Mutating an antibody against a TrmB transcriptional regulator

The target is a TrmB transcriptional regulator from Methanohalobium, or possibly one domain of it. The binding site is mostly helical, with a little loop and strand.

Target sequence: MIDFACKEFELDDVLKCALNLTKSELDIMNYFLRDTDRWVTTENIATELKLDLSTVQKAVKKLHSNEVLKRSQNNLDNGGYVYIYRIYSRREIKNLIMDIVYTWVNRVDNELDQWIMGEQDKQYSKSEKAPI

Starting antibody Fv: VH: QVQLQQPGAELVKPGASVKLSCKASGYVNNYYPMHWVKQRPGHGLEWIGEIIPKLGLTNYNEKIQKKATLTADKSSSTAFMQLSSLTSEDSAVYYCARLTPSGRENVWGAGTTVTVSS VL: DILLTQSPAILSVSPGERVSFSCRASQSVETDLHWYQQRTNGSPRLLIKYAERLQSGIPSRFSGSGSGTDFTLSINSVESEDIANYYCQQTFSSPRTFGSGTKLEIK

Here is the predicted structure of the unmutated complex.
């Protein structure tokens, strides 16, 4: 980590990297973070952010499956229903991200240990095939 | 999932020391904290502290007498708690637990019953 | 240290009844309050995390509610396997602390 200690992290960078988010997915997450007490539909989000509804639906599904959002169901008078979503608390989000960070550190450590141990094969077993 | 293995019982004399072990197996992440919890007969649960096994970093319950020392063997995925200057107040079941911040892992050992007999 | 007071110490109910366990914190723990079950001779088992979130593998008859200082664990239809001690735990402030517990008995 050259210069890592000298760089400032922005919260958006942390969220995007830790949760593997696209820009639009991050924008939708930040929408929820503006008011963590509010339950909203994907249609509400699409209208307010001027985003395509299918893009919002995919992002919200990803955020829910990653335990960033909780989901509930509002029944409609006509026999249908709609999902509503609300973000977990900022402390819960921090704890989720820290679990992800611990997993990354462990993966990096294991990969570097494997590299140090190397393969049991000789150096020349890695010869490349000629480009075709 | 991680599995935690603890010895069942330890019988010790007052004033002695004992070293309790907690061996992790299965999917092991040594960067996750290992917690230790005390339960006296007829009493609730009391958090003793935690250690990050890979780094040796510890955090103790400062309200409890500094009775316990937490260590870890970096190579064997084993956490240890040493209890010193034992008295009858130290007779309890001692659990190790893998408790991740999100609650994704919440795994407890079976506990070690320590009996301090005068 | 944050004190967690559980009441009552013993709950005695008939099978199929709804039961509620109370946990009161000496200061706000926001939603960093968790519920554990411990059967006789068993290890603690997480039921509810962050006041209301059901842990994976726990029956849906268990639920949690509350925030700040007042928290409730509920079983909507008690079964014989639910005979155990129930503990609340806070992780808002170090040291982590547990409540004194409530024992559930079946008549």
């Amino acid at each position: 980590m050259i210069d890592f200690a000298c760089k400032e992290f922005e919260l958006d960078d942390v969220l995007k990297c830790a949760l593997n988010l696209t820009k639009s997915e991050l924008d939708i997450m930040n929408y929820f973070l503006r008011d963590t007490d509010r339950w909203v539909t994907t249609e509400n989000i699409a209208t307010e952010l001027k985003l395509d509804l299918s893009t919002v639906q995919k992002a919200v599904k990803k955020l829910h499956s990653n335990e960033v959002l909780k989901r509930s169901q509002n029944n409609l008078d006509n026999g249908g229903y709609v999902y509503i979503y609300r973000i977990y608390s900022r402390r819960e989000i921090k704890n989720l991200i820290m679990d992800i960070v611990y997993t990354w550190v462990n993966r990096v450590d294991n990969e570097l240990d494997q590299w140090i141990m190397g393969e049991q094969d000789k150096q020349y077993s890695k010869s490349e095939k000629a480009p075709i | 999932q991680v599995q935690l293995q603890q010895p069942g019982a330890e019988l010790v004399k007052p004033g002695a020391s004992v070293k309790l072990s907690c061996k992790a197996s299965g999917y092991v992440n040594n960067y996750y904290p290992m917690h230790w919890v005390k339960q006296r007969p007829g009493h609730g649960l009391e958090w003793i502290g935690e250690i990050i096994p890979k780094l040796g970093l510890t955090n103790y319950n400062e309200k409890i007498q500094k009775k316990a020392t937490l260590t870890a063997d970096k190579s064997s995925s084993t956490a240890f708690m040493q209890l010193s200057s034992l008295t009858s107040e130290d007779s309890a079941v001692y659990y190790c637990a893998r408790l991740t911040p999100s609650g994704r892992e919440n795994v407890w050992g079976a506990g070690t019953t320590v009996t301090v007999s005068s | 240290d944050i004190l967690l007071t559980q009441s009552p110490a013993i709950l005695s109910v008939s099978p199929g009844e709804r039961v509620s366990f109370s946990c009161r914190a000496s200061q706000s723990v926001e939603t960093d309050l968790h519920w554990y079950q411990q059967r006789t001779n068993g290890s603690p088992r997480l039921l509810i995390k962050y006041a209301e979130r059901l842990q994976s593998g726990i029956p849906s008859r268990f639920s949690g509610s509350g925030s700040g200082t007042d928290f409730t664990l509920s079983i909507n239809s008690v079964e014989s396997e639910d005979i155990a001690n129930y503990y609340c735990q806070q992780t808002f402030s170090s040291p982590r602390t547990f409540g004194s517990g409530t024992k559930l008995e079946i008549k």

H: marks the heavy chain and L: the light chain, each numbered sequentially, and target residues have no prefix. The site runs along the helix from R91 to D109 and includes N66, E67, K70 and Y88. All structures and binding effects here are computed, not measured. Each variant is made from and compared with the current lead, initially the starting antibody.

1. Does L:D32Y cost us anything in binding to the target? Yes, a great deal of predicted binding is lost. L:D32 in CDR-L1 lies against R91 and forms a salt bridge with it, whereas the variant cannot be placed reliably. Tyrosine is bulkier and uncharged, so R91 probably needs an acidic partner here.

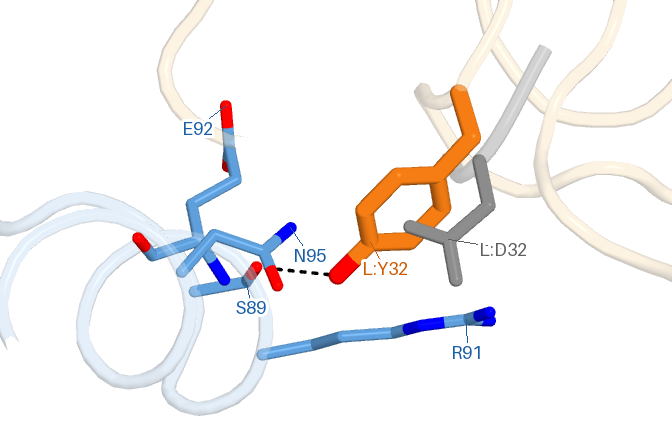
L:D32Y beside R91, E92 and N95, with the old side chain gray, the new one orange and target residues blue. Here and below, any dashes link polar atoms that lie close in one sampled model; the description keeps to bonds found in a majority of the models.

2. Can H:Y27S, H:Y31M, H:Y32F and H:S102T together be regarded as beneficial? No, they are predicted to be detrimental. In CDR-H1, H:Y27 grazes N106, H:Y31 covers V105, N106 and D109, and H:Y32 meets Y102 and hydrogen-bonds to T103. H:S102 in CDR-H3 hydrogen-bonds to D99. The variant's pose is uncertain, and no single mutation can be blamed.

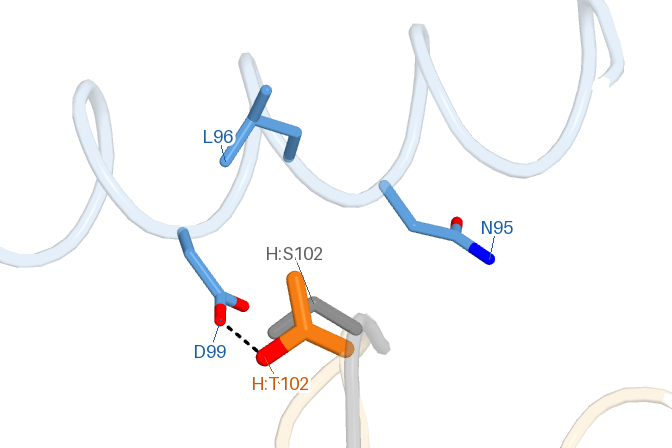
H:S102T with N95, L96 and D99.

3. How does predicted affinity change with H:Y31L? It falls sharply. The tyrosine spreads across V105, N106 and D109, but with leucine no dependable complex emerges. Leucine is smaller and lacks both ring and hydroxyl, suggesting that hydrophobicity alone is insufficient on this partly polar patch.

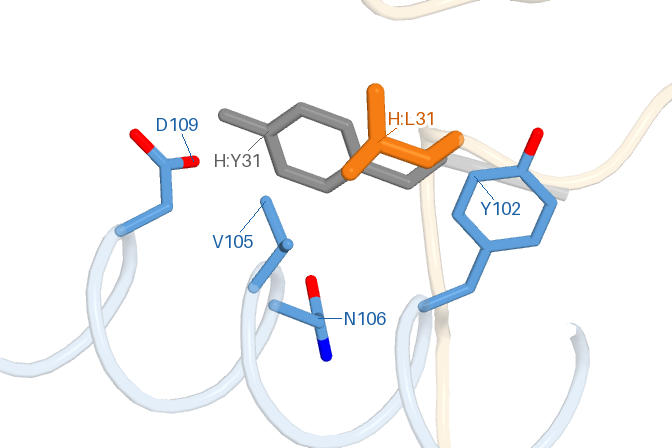
H:Y31L with Y102, V105, N106 and D109.

4. Is there a binding cost to H:Y27F? No, predicted binding holds about level. The tyrosine only brushes N106, and phenylalanine makes no lasting contact, so the hydroxyl seems dispensable. The current lead is kept.

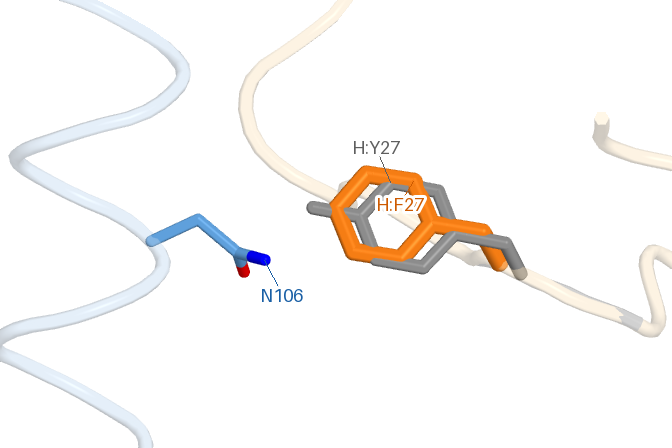
H:Y27F near N106.

5. Do H:Y31R, H:R104L and L:F92L benefit engagement of the target? No, the prediction is strongly detrimental. They remove the ring over V105, N106 and D109, a CDR-H3 charge near E67, L96 and D99, and the CDR-L3 ring against R91. Arginine could in principle pair with D109, but the modelled binding mode is too uncertain to show this.

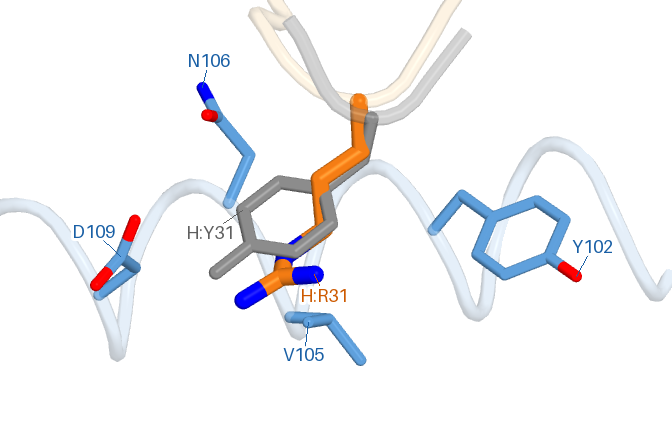
H:Y31R with Y102, V105, N106 and D109.

6. What happens to predicted affinity with H:K54D, H:P101R and L:F92I? It drops steeply, leaving no trustworthy pose. In the current lead, H:K54 in CDR-H2 pairs with D109, H:P101 in CDR-H3 rests on N95, D99 and Y102, and L:F92 lies on R91. Aspartate might repel D109, though that effect is not isolated.

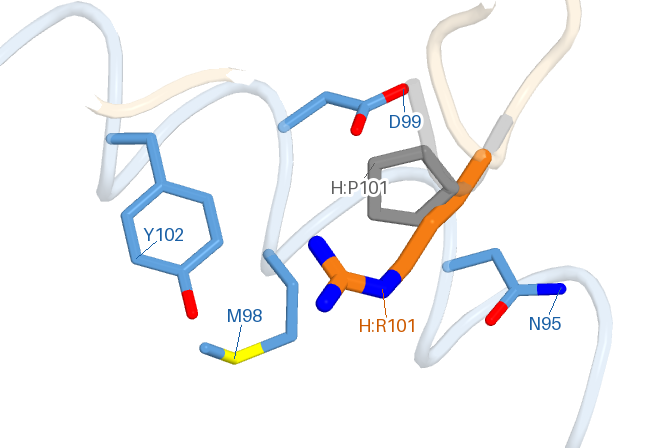
H:P101R with N95, M98, D99 and Y102.

7. Do H:Y32L, H:P101V, L:E30Q and L:F92M cost us binding? Yes, the predicted loss is large. They remove the hydroxyl that bonds to T103, the proline against the helix, and both a CDR-L1 charge and a ring that engage R91. The resulting arrangement is unclear, as is each mutation's share.

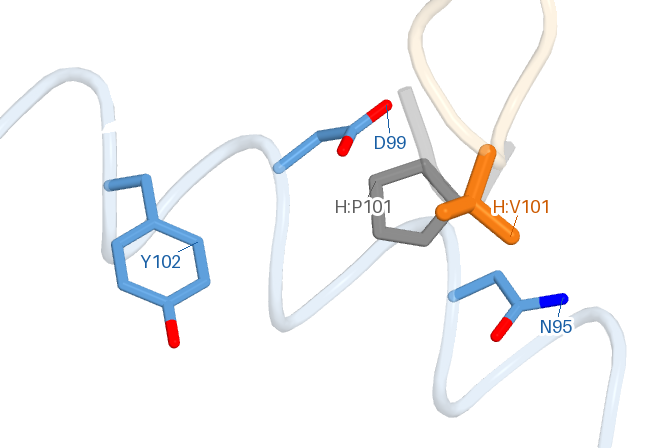
H:P101V with N95, D99 and Y102.

8. Can L:Y50E be considered beneficial? No, it is detrimental in the prediction. L:Y50 in CDR-L2 sits against E92 and hydrogen-bonds to N95, while the variant has no well-defined placement. Glutamate gives up the ring and probably brings a repulsive charge close to E92.

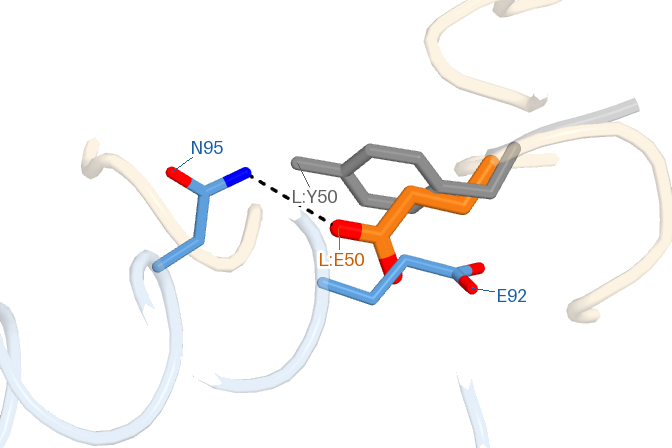
L:Y50E with E92 and N95.

9. How does predicted affinity respond to L:R53D? It falls a long way. This CDR-L2 arginine forms salt bridges with E67 and E92 and leans on Y88. With aspartate the complex is no longer convincingly modelled, plausibly because a short acid now faces an acidic patch.

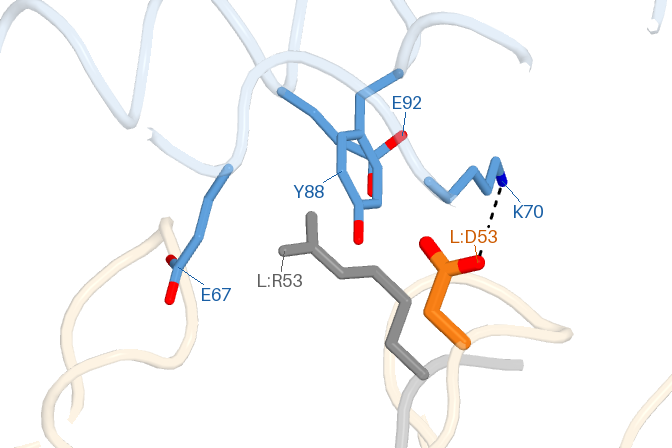
L:R53D with E67, K70, Y88 and E92.

10. Is any binding sacrificed with H:Y31S, L:E30K and L:Y50F? Yes, predicted binding is much weaker. Serine offers little to cover V105, N106 and D109, lysine reverses a charge paired with R91, and phenylalanine cannot hydrogen-bond to N95. Any of these could contribute, and the variant's own contacts remain unresolved.

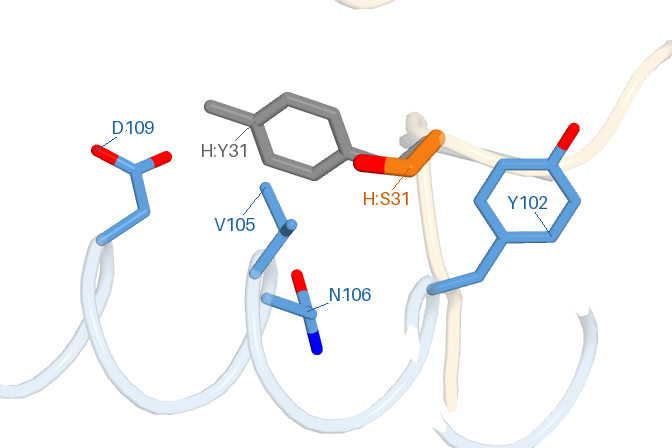
H:Y31S with Y102, V105, N106 and D109, the variant overlaid on the earlier design's pose.

11. Can H:G103L be regarded as beneficial for engagement? Yes, it is predicted to be beneficial. The CDR-H3 glycine skims D99, and leucine has no persistent target contact. Elsewhere, H:Y31 gains a hydrogen bond to D109 and H:P101 settles against M98. The effect looks indirect, perhaps because replacing glycine restricts the loop. This variant becomes the current lead.

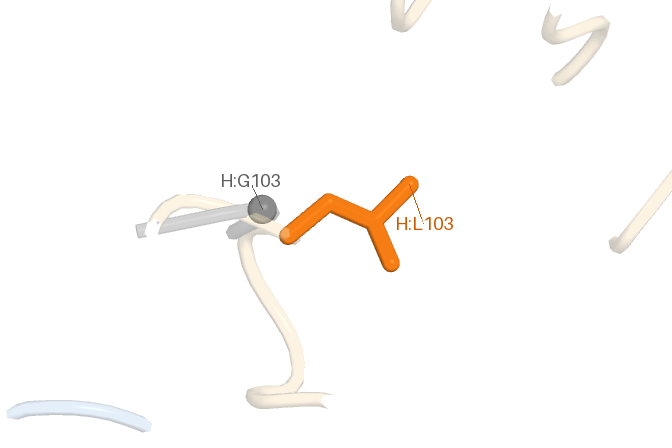
H:G103L, with no target residue close enough to be drawn.

12. What change in predicted affinity results from H:V28P? It holds roughly steady. The CDR-H1 valine makes only glancing contact with N106, and proline has no stable contact, so little seems at stake. The mutation is not carried forward.

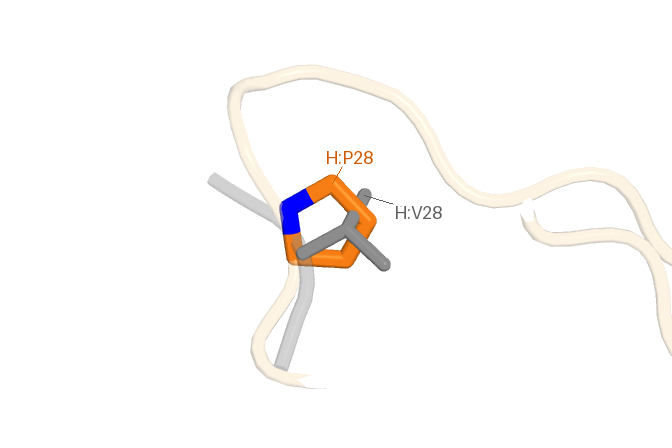
H:V28P, with no target residue near enough to be shown.

13. Do H:Y27F, H:V28I and L:R53N come at a cost? Yes, predicted binding declines. The heavy-chain positions stay peripheral. L:N53 still meets Y88 but trades the salt bridges with E67 and E92 for hydrogen bonds to K70 and E92. L:E52 gains a salt bridge with R86, while H:Y32 loses a hydrogen bond to the D99 backbone. The lost positive charge is a likely cause, consistent with L:R53D, but is not tested alone here.

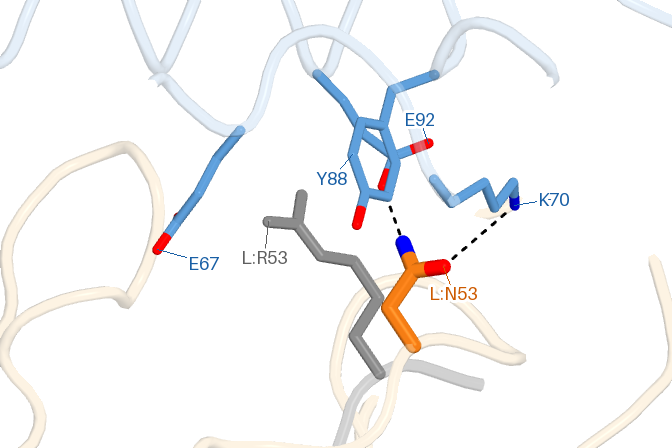
L:R53N with E67, K70, Y88 and E92.

14. Are H:Y32Q, H:P101K, L:D32E and L:F92Y beneficial as a set? Yes, they are predicted to help. The longer L:E32 keeps the R91 salt bridge and reaches N95 with a hydrogen bond. L:Y92 stays against R91 and adds a backbone hydrogen bond to it. H:K101 retains N95 and bonds to D99 through its backbone, giving up the packing on M98 and Y102. H:Q32 loses the tyrosine's hydrogen bonds and only grazes D99 and Y102. Elsewhere, H:V28, H:S102 and H:R104 gain contacts with N106, D99 and L96 respectively, while L:E30 loses its salt bridge with R91. Credit belongs to the combination, which becomes the current lead.

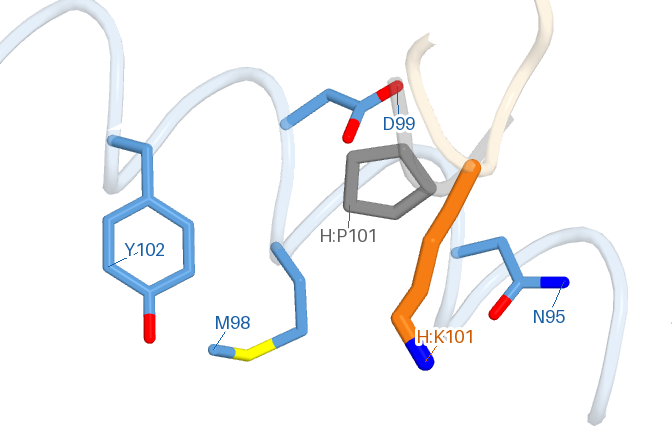
H:P101K with N95, M98, D99 and Y102.

15. Where does predicted affinity go with H:G26D, L:T31S and L:E32D? It falls sharply. H:26 stays clear of the target, and L:S31 loses the threonine's light contact with S89 and E92. L:D32 keeps the R91 salt bridge but drops the packing there and the bond to N95. L:E30 pairs with R91 again, but H:S102 no longer nestles against D99 and L:Y92 loses its backbone bond to R91. Glutamate's reach may matter, although the other mutations cloud that inference.

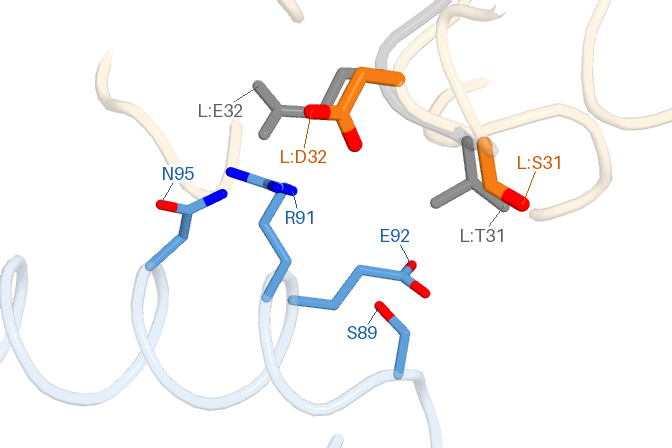
L:E32D and L:T31S with S89, R91, E92 and N95.

16. Do H:Y27F, H:Y31W and L:R96Y cost us anything? No, the variant gains predicted binding. H:W31 preserves the tyrosine's contacts with V105, N106 and D109, including the hydrogen bond to D109. H:F27 loses a faint contact with N106, and L:96 in CDR-L3 has no regular contact before or after. The broader ring may cover the helix better, but the contacts do not explain the gain. All three mutations enter the current lead.

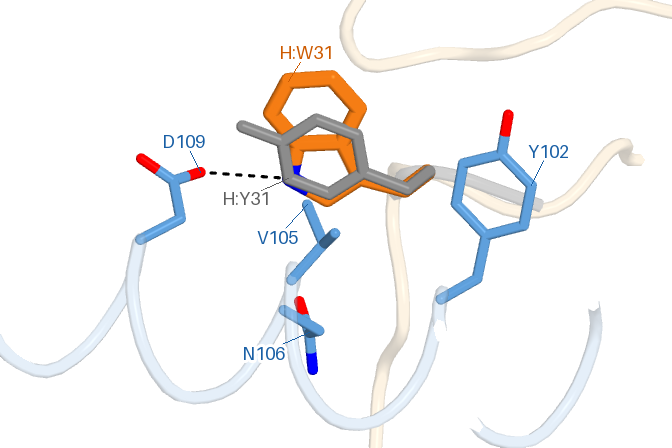
H:Y31W with Y102, V105, N106 and D109.

17. Can H:T100R be counted as beneficial? No, it is predicted to be detrimental. The CDR-H3 threonine hydrogen-bonds to D99, whereas arginine lies against D99 and bonds to T103 instead. No salt bridge forms, suggesting that a short polar side chain fits this spot better. The current lead stays.

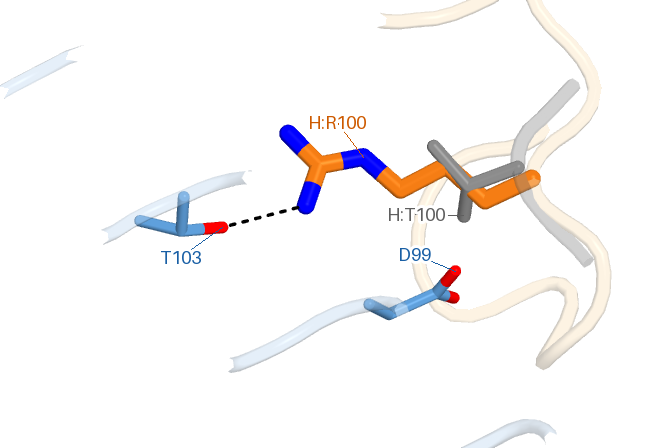
H:T100R with D99 and T103.

The best design is variant 16, with a confidently modelled interface and far better predicted binding than the start. It carries H:Y27F, H:Y31W, H:Y32Q, H:P101K, H:G103L, L:D32E, L:F92Y and L:R96Y.

Final sequence: VH: QVQLQQPGAELVKPGASVKLSCKASGFVNNWQPMHWVKQRPGHGLEWIGEIIPKLGLTNYNEKIQKKATLTADKSSSTAFMQLSSLTSEDSAVYYCARLTKSLRENVWGAGTTVTVSS VL: DILLTQSPAILSVSPGERVSFSCRASQSVETELHWYQQRTNGSPRLLIKYAERLQSGIPSRFSGSGSGTDFTLSINSVESEDIANYYCQQTYSSPYTFGSGTKLEIK

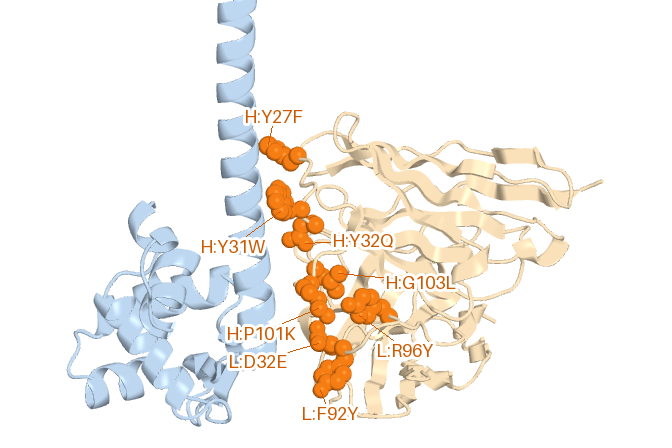
The final complex, with the target pale blue, the binder pale orange and side chains that differ from the start as orange spheres.

The predictions favor a binder that follows the target helix and matches its charges. Around R91, they favor an acid at L:32, with glutamate also reaching N95, and an aromatic ring at L:92. The acidic E67 and E92 suit arginine at L:53, supported in the final model by L:K49 and H:R104 at E67, while L:E52 pairs with K70. Tyrosine at L:50 serves both E92 and N95.

At D99, the favored partners are small hydrogen-bonding residues, H:T100 and H:S102. Leucine is preferred to glycine at H:103, apparently for indirect reasons. Further along, H:N29 holds Y102 and N106, H:K54 pairs with D109, and the patch at V105, N106 and D109 favors a large aromatic hydrogen-bond donor at H:31. The peripheral H:27 and H:28 tolerate the single substitutions tried.

The predictions argue against acids at L:50 or L:53, tyrosine at L:32, a non-aromatic residue at H:31 and arginine at H:100. Charge placement deserves checking even in the best design, where H:K101 sits close to the like-charged R91.